Scientist: The surface our minibinder covers combines a helix and neighbouring loops on an HNH endonuclease from Clostridium.

The target sequence is: MARMISCQYCFGFHKKGSDCPKKQKTDYKFKKENLDEVNKMENKFYSSSAWQKTRASMMRDCGYKCYVCSSVHNNTDIRHYTEAREVHHVEPIRDSWDKRLDVDNLVCLCTEHHHMIHQNEIRNKFELEKFINNLKRQ

The starting binder is: MTPVERIRSEFRAFMRELRGELDEAERLAKGDGRAEDEVRAAKPAYILFNMKFTFLLDRLKAAQ

The predicted pose of the binder on its target:
Amino acid sequence: MARMISCQYCFGFHKKGSDCPKKQKTDYKFKKENLDEVNKMENKFYSSSAWQKTRASMMRDCGYKCYVCSSVHNNTDIRHYTEAREVHHVEPIRDSWDKRLDVDNLVCLCTEHHHMIHQNEIRNKFELEKFINNLKRQ
Amino acid sequence: MTPVERIRSEFRAFMRELRGELDEAERLAKGDGRAEDEVRAAKPAYILFNMKFTFLLDRLKAAQ
Repeated sequence: MARMISCQYCFGFHKKGSDCPKKQKTDYKFKKENLDEVNKMENKFYSSSAWQKTRASMMRDCGYKCYVCSSVHNNTDIRHYTEAREVHHVEPIRDSWDKRLDVDNLVCLCTEHHHMIHQNEIRNKFELEKFINNLKRQ
Repeated sequence: MTPVERIRSEFRAFMRELRGELDEAERLAKGDGRAEDEVRAAKPAYILFNMKFTFLLDRLKAAQ
């Protein structure tokens, strides 16, 4: 016969090994608090002068040209250029916080390709190059 | 290499390896609601630890 034990979460009694609804609510709160702090640190980073300087430098160095547009058209047909509006982290900063300012992890993108990369969940350089090669075959 | 630089390098390598383990855990957890919930809760904690410890190491390096 299963032994009832006192629950530290709800202060009631449960069958030993059973889940407590209050334990699950505590786990949700823990997750939410951590996610809120992650969001706070991301927002602080994107508003930082270090990021603003890096972003400006990247846009200048790329000549405001979308990396994907340039790669697909071999940088030879100006009519296919779309102006870069975003400096995108190829590995998201949530995945690779240490690379948040590394120029090797940054690409300049137009709004259209930025959206496509997000929709296709491109999260590293290998996946980005595969995506570009697939576009070239169309 | 300074002790801080060494700790930073080892921490980065460890966090990349741990990210791989979390990605594998997420793949294996697909279809198991409890395992999915555990991975979902672990991801924000992993991210936050990486951010805070990297931030502390950056401050330590900048101090001297």

Colleague: Every structure and binding outcome here is a computer prediction, not a measurement. Each step is compared with the incumbent, the best design so far.

Scientist: On the binder's second helix, Leu48 rests against target Asn34, Glu37 and Val38, while Asn50 grazes target Asp95 and Trp97. Does binding survive L48Y with N50A intact?

Colleague: No, predicted binding weakens greatly, and both are dropped. No reliable bound arrangement emerges. Tyrosine may be too bulky against the target helix, but either substitution could be responsible.

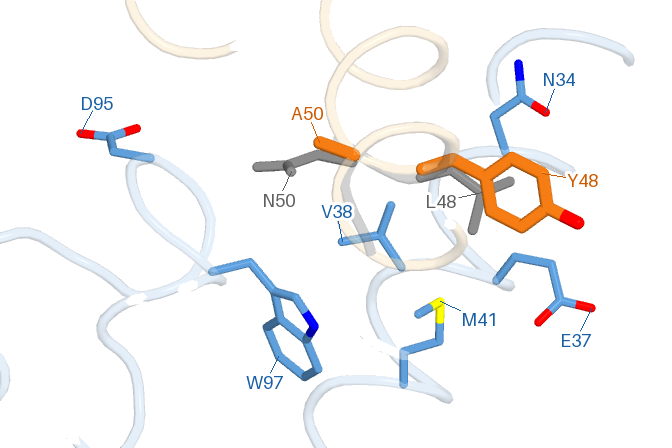
L48Y and N50A, with old side chains gray, new ones orange, and target residues including Asn34, Val38 and Trp97 blue. Dashes in these pictures mark polar contacts in a single prediction; the text goes by what most predictions agree on, which may be fewer bonds.

Scientist: Binder Lys52 lies against target Glu37 and Met41, while binder Ala63 has no lasting contact. Is it correct that K52L with A63Q outperforms the incumbent?

Colleague: No, it is predicted to underperform and is set aside. Its placement is uncertain, though a positive side chain plausibly suits the acidic target Glu37 better than leucine does.

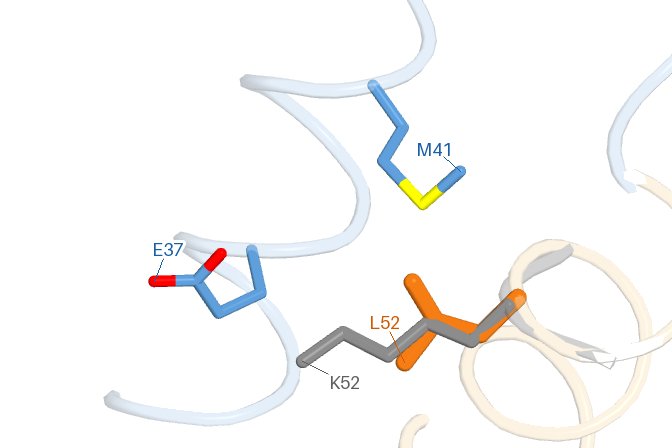
K52L beside target Glu37 and Met41.

Scientist: On the binder's first helix, Arg16 forms a salt bridge with target Glu91, and Arg19 with target Asp95. Does R16K with R19L disrupt association?

Colleague: No, modelled association is essentially unaffected, and the incumbent stays. Lys16 keeps the bridge and hydrogen-bonds to target Ser96, while Leu19 still touches Asp95. Losing arginine's bridge at position 19 may be offset by less repulsion from target Arg123.

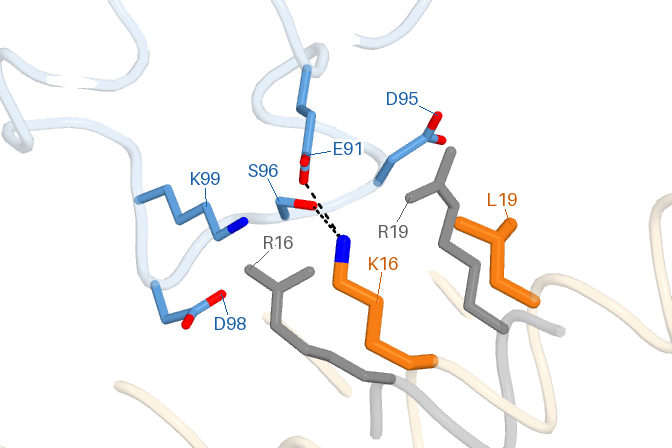
R16K and R19L near target Glu91, Asp95 and Ser96.

Scientist: In the binder's second helix, Ala45 brushes target Asn34, and Ile47 nestles against target Val38 and Arg94. Would A45G with I47K help or hurt?

Colleague: Hurt, badly, in the prediction, so neither is kept. There is no dependable complex to inspect. Lysine might be repelled by Arg94, and flexible glycine could loosen the helix.

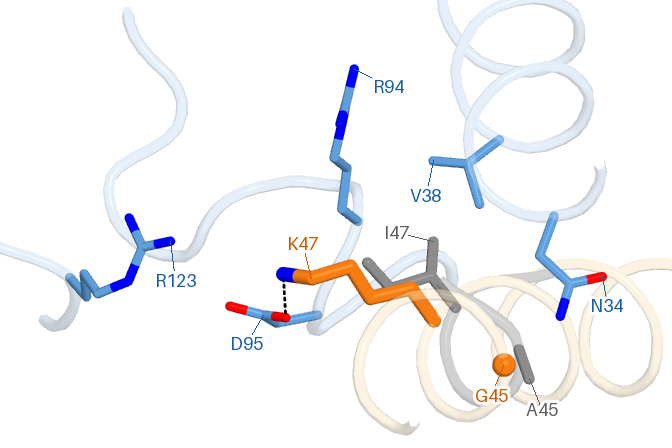
I47K and A45G near target Asn34, Val38 and Arg94.

Scientist: Would I47V alone, shortening that side chain against target Val38 and Arg94, disrupt binding?

Colleague: No, computed binding looks undisturbed, and the incumbent stands. Valine reaches the same partners, suggesting isoleucine's extra carbon is dispensable. Elsewhere, binder Arg34 loses its salt bridge with target Asp19.

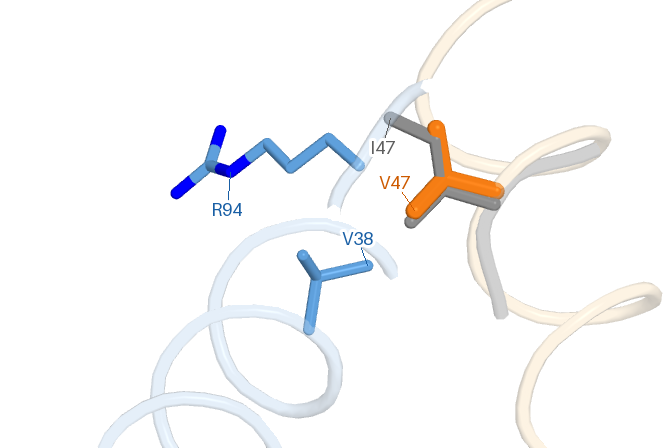
I47V against target Val38 and Arg94.

Scientist: Binder Ala41 only skims target Lys31. Does binding survive A41Y together with I47D, again replacing the isoleucine beside target Val38 and Arg94?

Colleague: No, it is predicted to weaken sharply, and the pair is discarded. The binder finds no convincing placement. Aspartate could in principle pair with Arg94, but burying its charge beside Val38 is probably costly, and the tyrosine may add crowding.

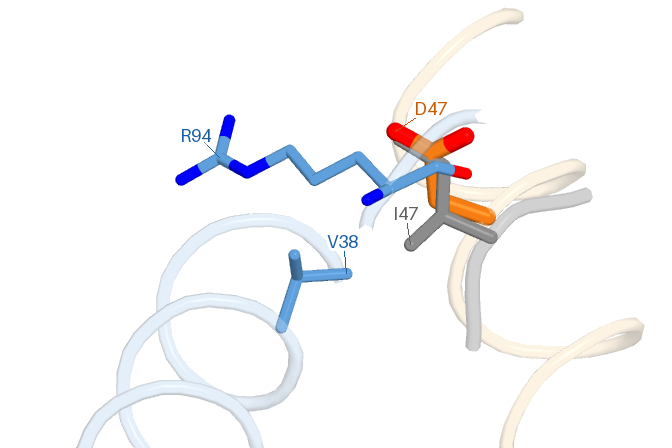
I47D beside target Val38 and Arg94.

Scientist: Binder Lys43 has no stable partner on the target. Does K43R, with I47A at the contact with target Val38 and Arg94, outperform the incumbent?

Colleague: Yes, it outperforms in predicted binding, and both substitutions carry forward. Ala47 keeps the same partners, and Arg43 bridges to target Asp95, despite lying near target Arg123. Binder Glu26 now pairs with Arg123, binder Tyr46 meets Asp95, and binder Arg19 hydrogen-bonds to target Ser96. The smaller side chain may let the binder settle against these loops, though this step cannot divide the credit.

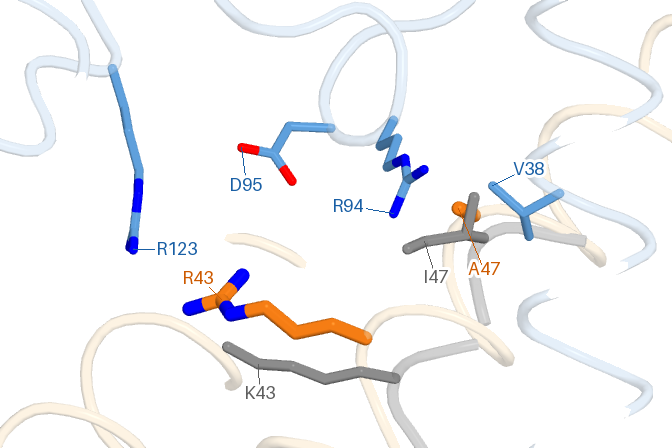
I47A and K43R with target Val38, Arg94, Asp95 and Arg123.

Scientist: Glu24, on the binder's first helix, makes no persistent target contact. Does E24A disrupt association?

Colleague: No, predicted association is about the same, and the substitution is not adopted. Alanine makes no lasting contact either, which probably explains the indifference.

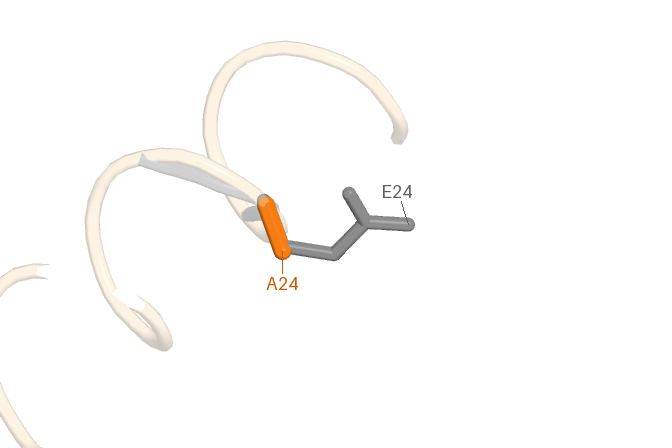
E24A, with the old binder laid onto the new pose and no target residue close enough to draw.

Scientist: Binder Arg16 pairs with target Glu91, near target Lys99. Binder Met51 sits among target Val38, Met41 and Trp97. Would R16Y with M51F help or hurt?

Colleague: Hurt, by a large computed margin, so the incumbent holds. Tyr16 has no steady partner, while Phe51 keeps methionine's neighbours and adds target Arg94. Binder Glu26 also loses its bridge to target Arg123. Lost charge pairing and a rigid ring in the hydrophobic patch could both contribute.

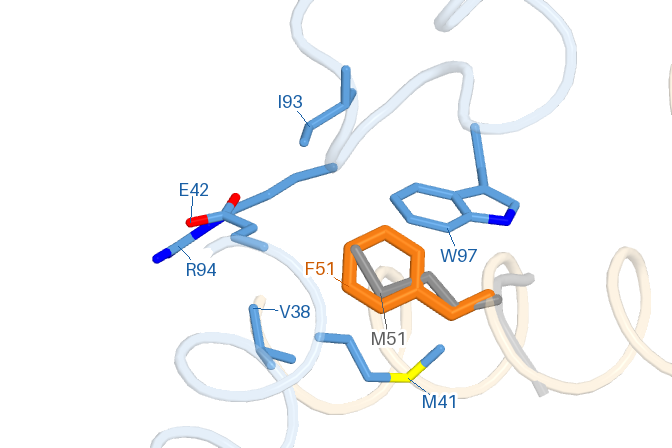
M51F among target Val38, Met41, Arg94 and Trp97.

Scientist: Binder Arg12 lies against target Asp98 and forms a salt bridge with it. Would R12Y, with the same M51F, disrupt binding?

Colleague: Yes, modelled binding suffers, and neither is retained. Tyr12 touches Asp98 without the bridge, and Phe51 again adds target Arg94. Both phenylalanine variants also give up a salt-bridging arginine, so the ring cannot be blamed alone.

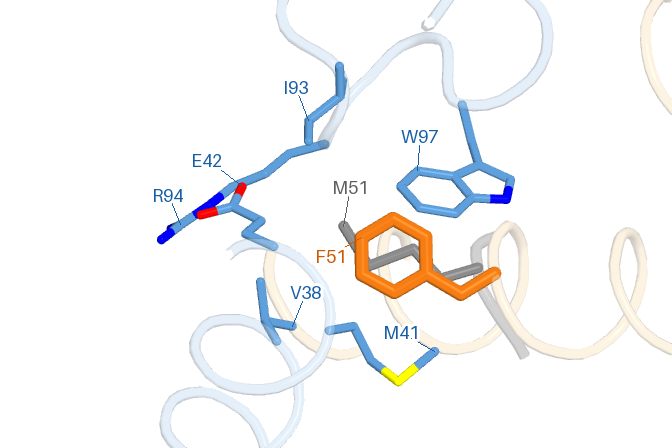
M51F, here accompanying R12Y, beside target Val38, Met41, Arg94 and Trp97.

Scientist: Binder Arg19 now bridges to target Glu91 and Asp95 and hydrogen-bonds to target Ser96. Does binding survive R19D intact?

Colleague: No, expected binding falls steeply, so arginine stays. Asp19 pairs with target Arg123 but puts a negative charge beside Asp95. Binder Arg16 and Glu26 lose their bridges too. Repulsion from the acidic loop probably outweighs the new pairing.

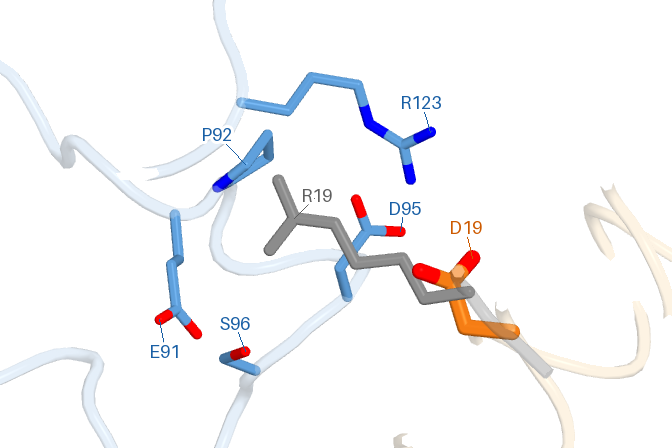
R19D near target Glu91, Asp95, Ser96 and Arg123.

Scientist: Thr54, on the binder's second helix, leans on target Trp97. Is it correct that T54L outperforms the incumbent?

Colleague: No, it underperforms in the prediction and is dropped. Leucine keeps Trp97 and also reaches target Asp98. The contacts don't readily explain the loss, although a greasy group might hinder that carboxylate's hydration.

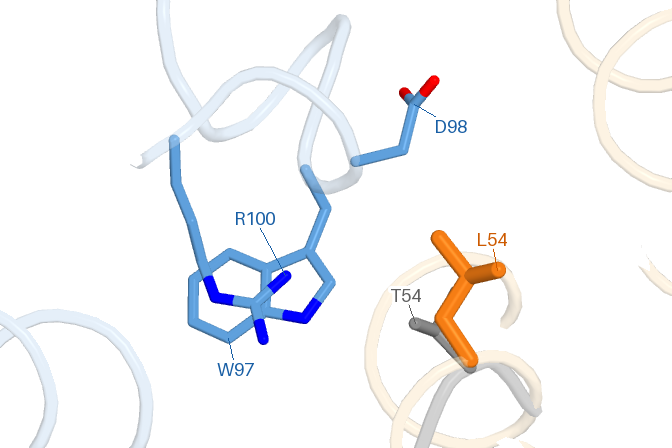
T54L beside target Trp97, Asp98 and Arg100.

Scientist: Binder Pro44 touches target Asn34 and Leu35, and binder Leu48 covers target Asn34, Glu37 and Val38. Does P44F with L48N disrupt association?

Colleague: No, computed association is roughly unchanged, leaving the incumbent in place. Phe44 keeps proline's partners and adds target Lys31. Asn48 hydrogen-bonds to Asn34 and touches Glu37 but gives up Val38, while binder Arg16 loses its bridge. Gains and losses may cancel.

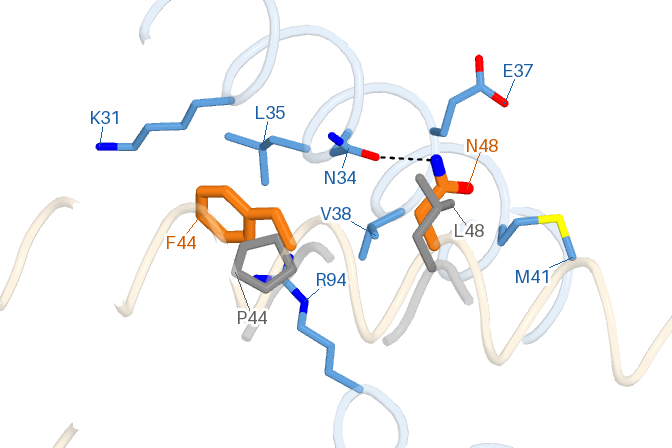
P44F and L48N along target Lys31, Asn34, Leu35, Glu37 and Val38.

Scientist: Would P44N alone, replacing that proline against target Asn34 and Leu35, help or hurt?

Colleague: Help, according to the prediction, and it joins the incumbent. Asn44 touches only Leu35, but binder Asp23 now pairs with target Arg123, and binder Glu38 with target Lys31, although binder Arg16 loses target Glu91. Proline constrains a helix and lacks a backbone hydrogen-bond donor, so replacing it may allow a better fit.

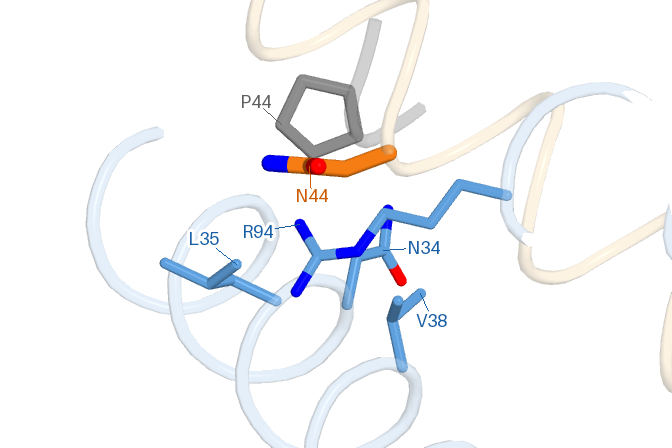
P44N near target Asn34, Leu35 and Val38.

Scientist: Binder Arg19 engages target Glu91, Asp95 and Ser96, and binder Leu48 still covers target Asn34, Glu37 and Val38. Would R19E with L48I disrupt binding?

Colleague: Yes, predicted binding is severely disrupted, and both are rejected. No trustworthy pose results. An acid at position 19 echoes R19D and suggests repulsion again, though isoleucine's branching near the backbone could also fit poorly.

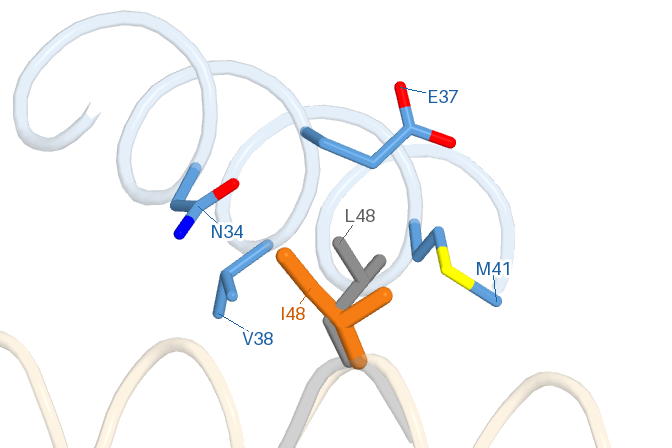
L48I beside target Asn34, Glu37, Val38 and Met41.

Scientist: Binder Ala47 contacts target Val38 and Arg94, and binder Asn50 now rests on target Trp97. Does binding survive A47W with N50V intact?

Colleague: No, it weakens in the model, so neither carries forward. Trp47 keeps alanine's partners and hydrogen-bonds to target Asp95, while Val50 merely grazes the loop. Binder Arg19 and Glu26 lose salt bridges, although binder Arg12 gains one. The large ring may shift the binder out of its best position.

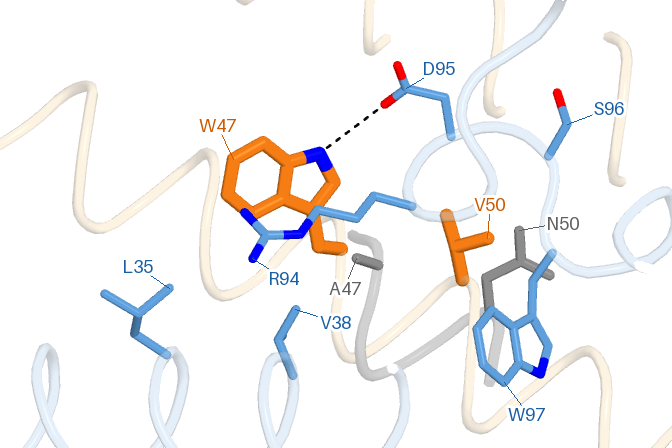
A47W and N50V near target Val38, Arg94, Asp95 and Trp97.

Scientist: Binder Asp37, on the second helix, has no regular contact, while binder Arg19 still holds target Glu91, Asp95 and Ser96. Does R19L with D37E outperform the incumbent?

Colleague: Yes, it is predicted to bind better and becomes the incumbent. The binder's new Glu37 bridges to target Lys31, plausibly through its longer reach. Leu19 lies against Asp95, and binder Arg16 takes over Glu91 and Ser96. R19L is neutral alongside R16K in the starting design, which hints at a role for D37E without isolating it.

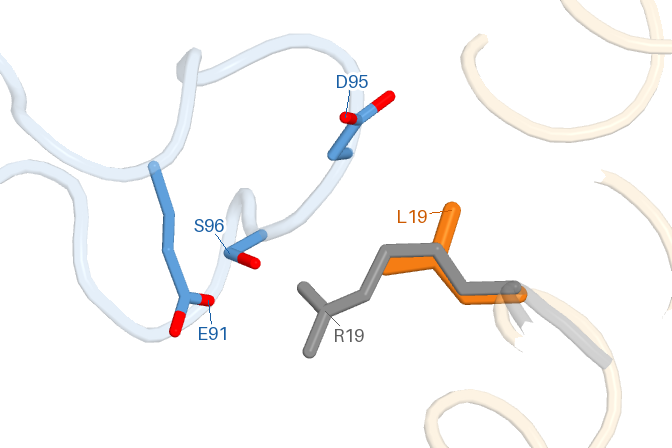
R19L beside target Glu91, Asp95 and Ser96.

Scientist: Binder Ala47 still sits against target Val38 and Arg94. Does A47I, restoring the original residue, disrupt association?

Colleague: Yes, modelled association is weakened, so alanine stays. Isoleucine touches the same residues, but binder Tyr46 leaves target Asp95 and binder Glu26 leaves target Arg123, even as binder Asp58 pairs with target Arg100. This lone substitution supports the idea that a small residue here lets other positions reach the loops.

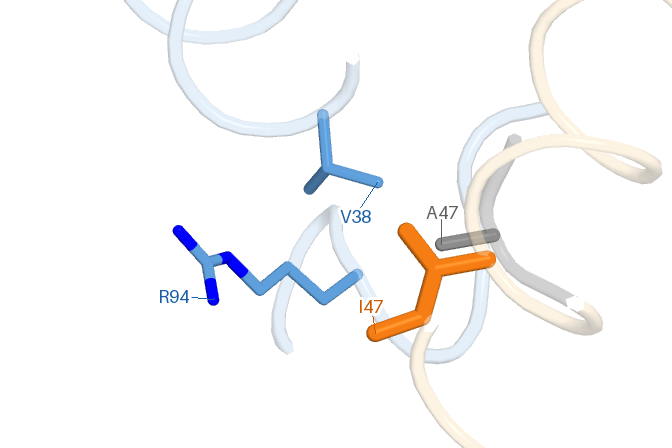
A47I against target Val38 and Arg94.

Scientist: Binder Leu19 touches target Asp95, and binder Leu48 touches target Asn34, Glu37 and Val38. Would L19N with L48R help or hurt?

Colleague: Hurt, with a large predicted loss, and neither is kept. Asn19 still meets Asp95. Arg48 hydrogen-bonds to Asn34 and touches target Glu37 but leaves Val38. Binder Glu37 loses target Lys31, and binder Arg16 loses target Ser96. Lost hydrophobic packing may matter, but L48N also gives up Val38 and is tolerated alongside P44F, so arginine's bulk or the change at position 19 may contribute.

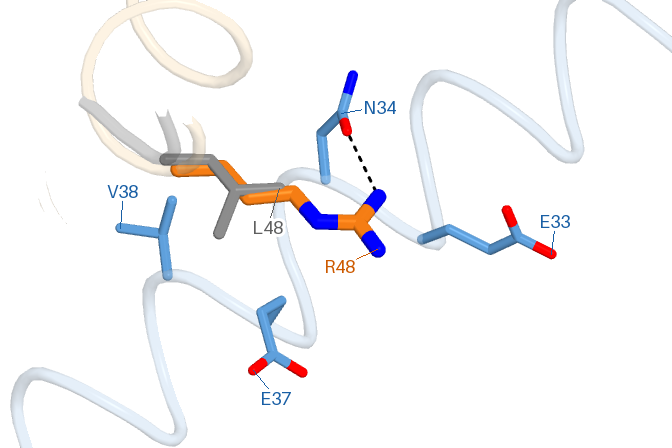
L48R near target Glu33, Asn34, Glu37 and Val38.

Scientist: Which design comes out best overall?

Colleague: The one carrying R19L, D37E, K43R, P44N and I47A. Its predicted binding is far better than the starting design's, and its interface is modelled with confidence.

Its sequence is: MTPVERIRSEFRAFMRELLGELDEAERLAKGDGRAEEEVRAARNAYALFNMKFTFLLDRLKAAQ

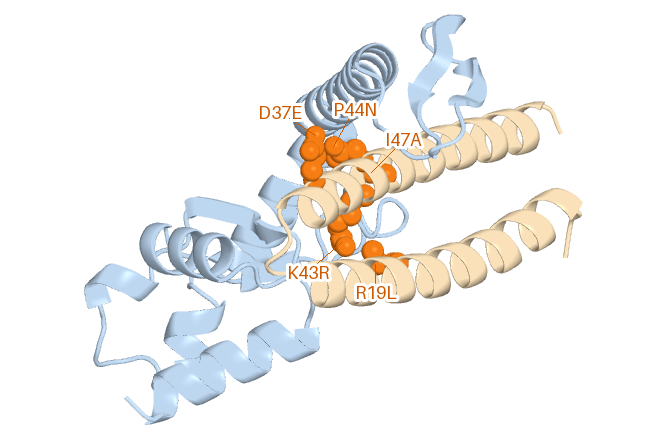
The whole final complex, with the target pale blue, the binder pale orange, and side chains that differ from the start as orange spheres.

Scientist: So what does this target want from a binder?

Colleague: The predictions favor a compact hydrophobic centre on the binder's second helix: Ala47 against target Val38 and Arg94, Leu48 along the target helix, and Met51 among target Val38, Met41 and Trp97. Beside that tryptophan, binder Thr54 is preferred to leucine, and at binder position 44 asparagine is preferred to proline.

Around that centre they favor complementary charges. Binder Arg12, Arg16, Arg43 and Lys52 meet target Asp98, Glu91, Asp95 and Glu37, respectively. Binder Glu26 meets target Arg123, and binder Glu37 and Glu38 meet target Lys31. Binder position 19 accepts leucine or arginine against target Asp95.

The clearest things to avoid are an acid at position 19 and a return to isoleucine at 47. Charge or a large ring at 47, tyrosine or arginine at 48, and phenylalanine at 51 also look unfavorable, although that evidence comes only from paired substitutions.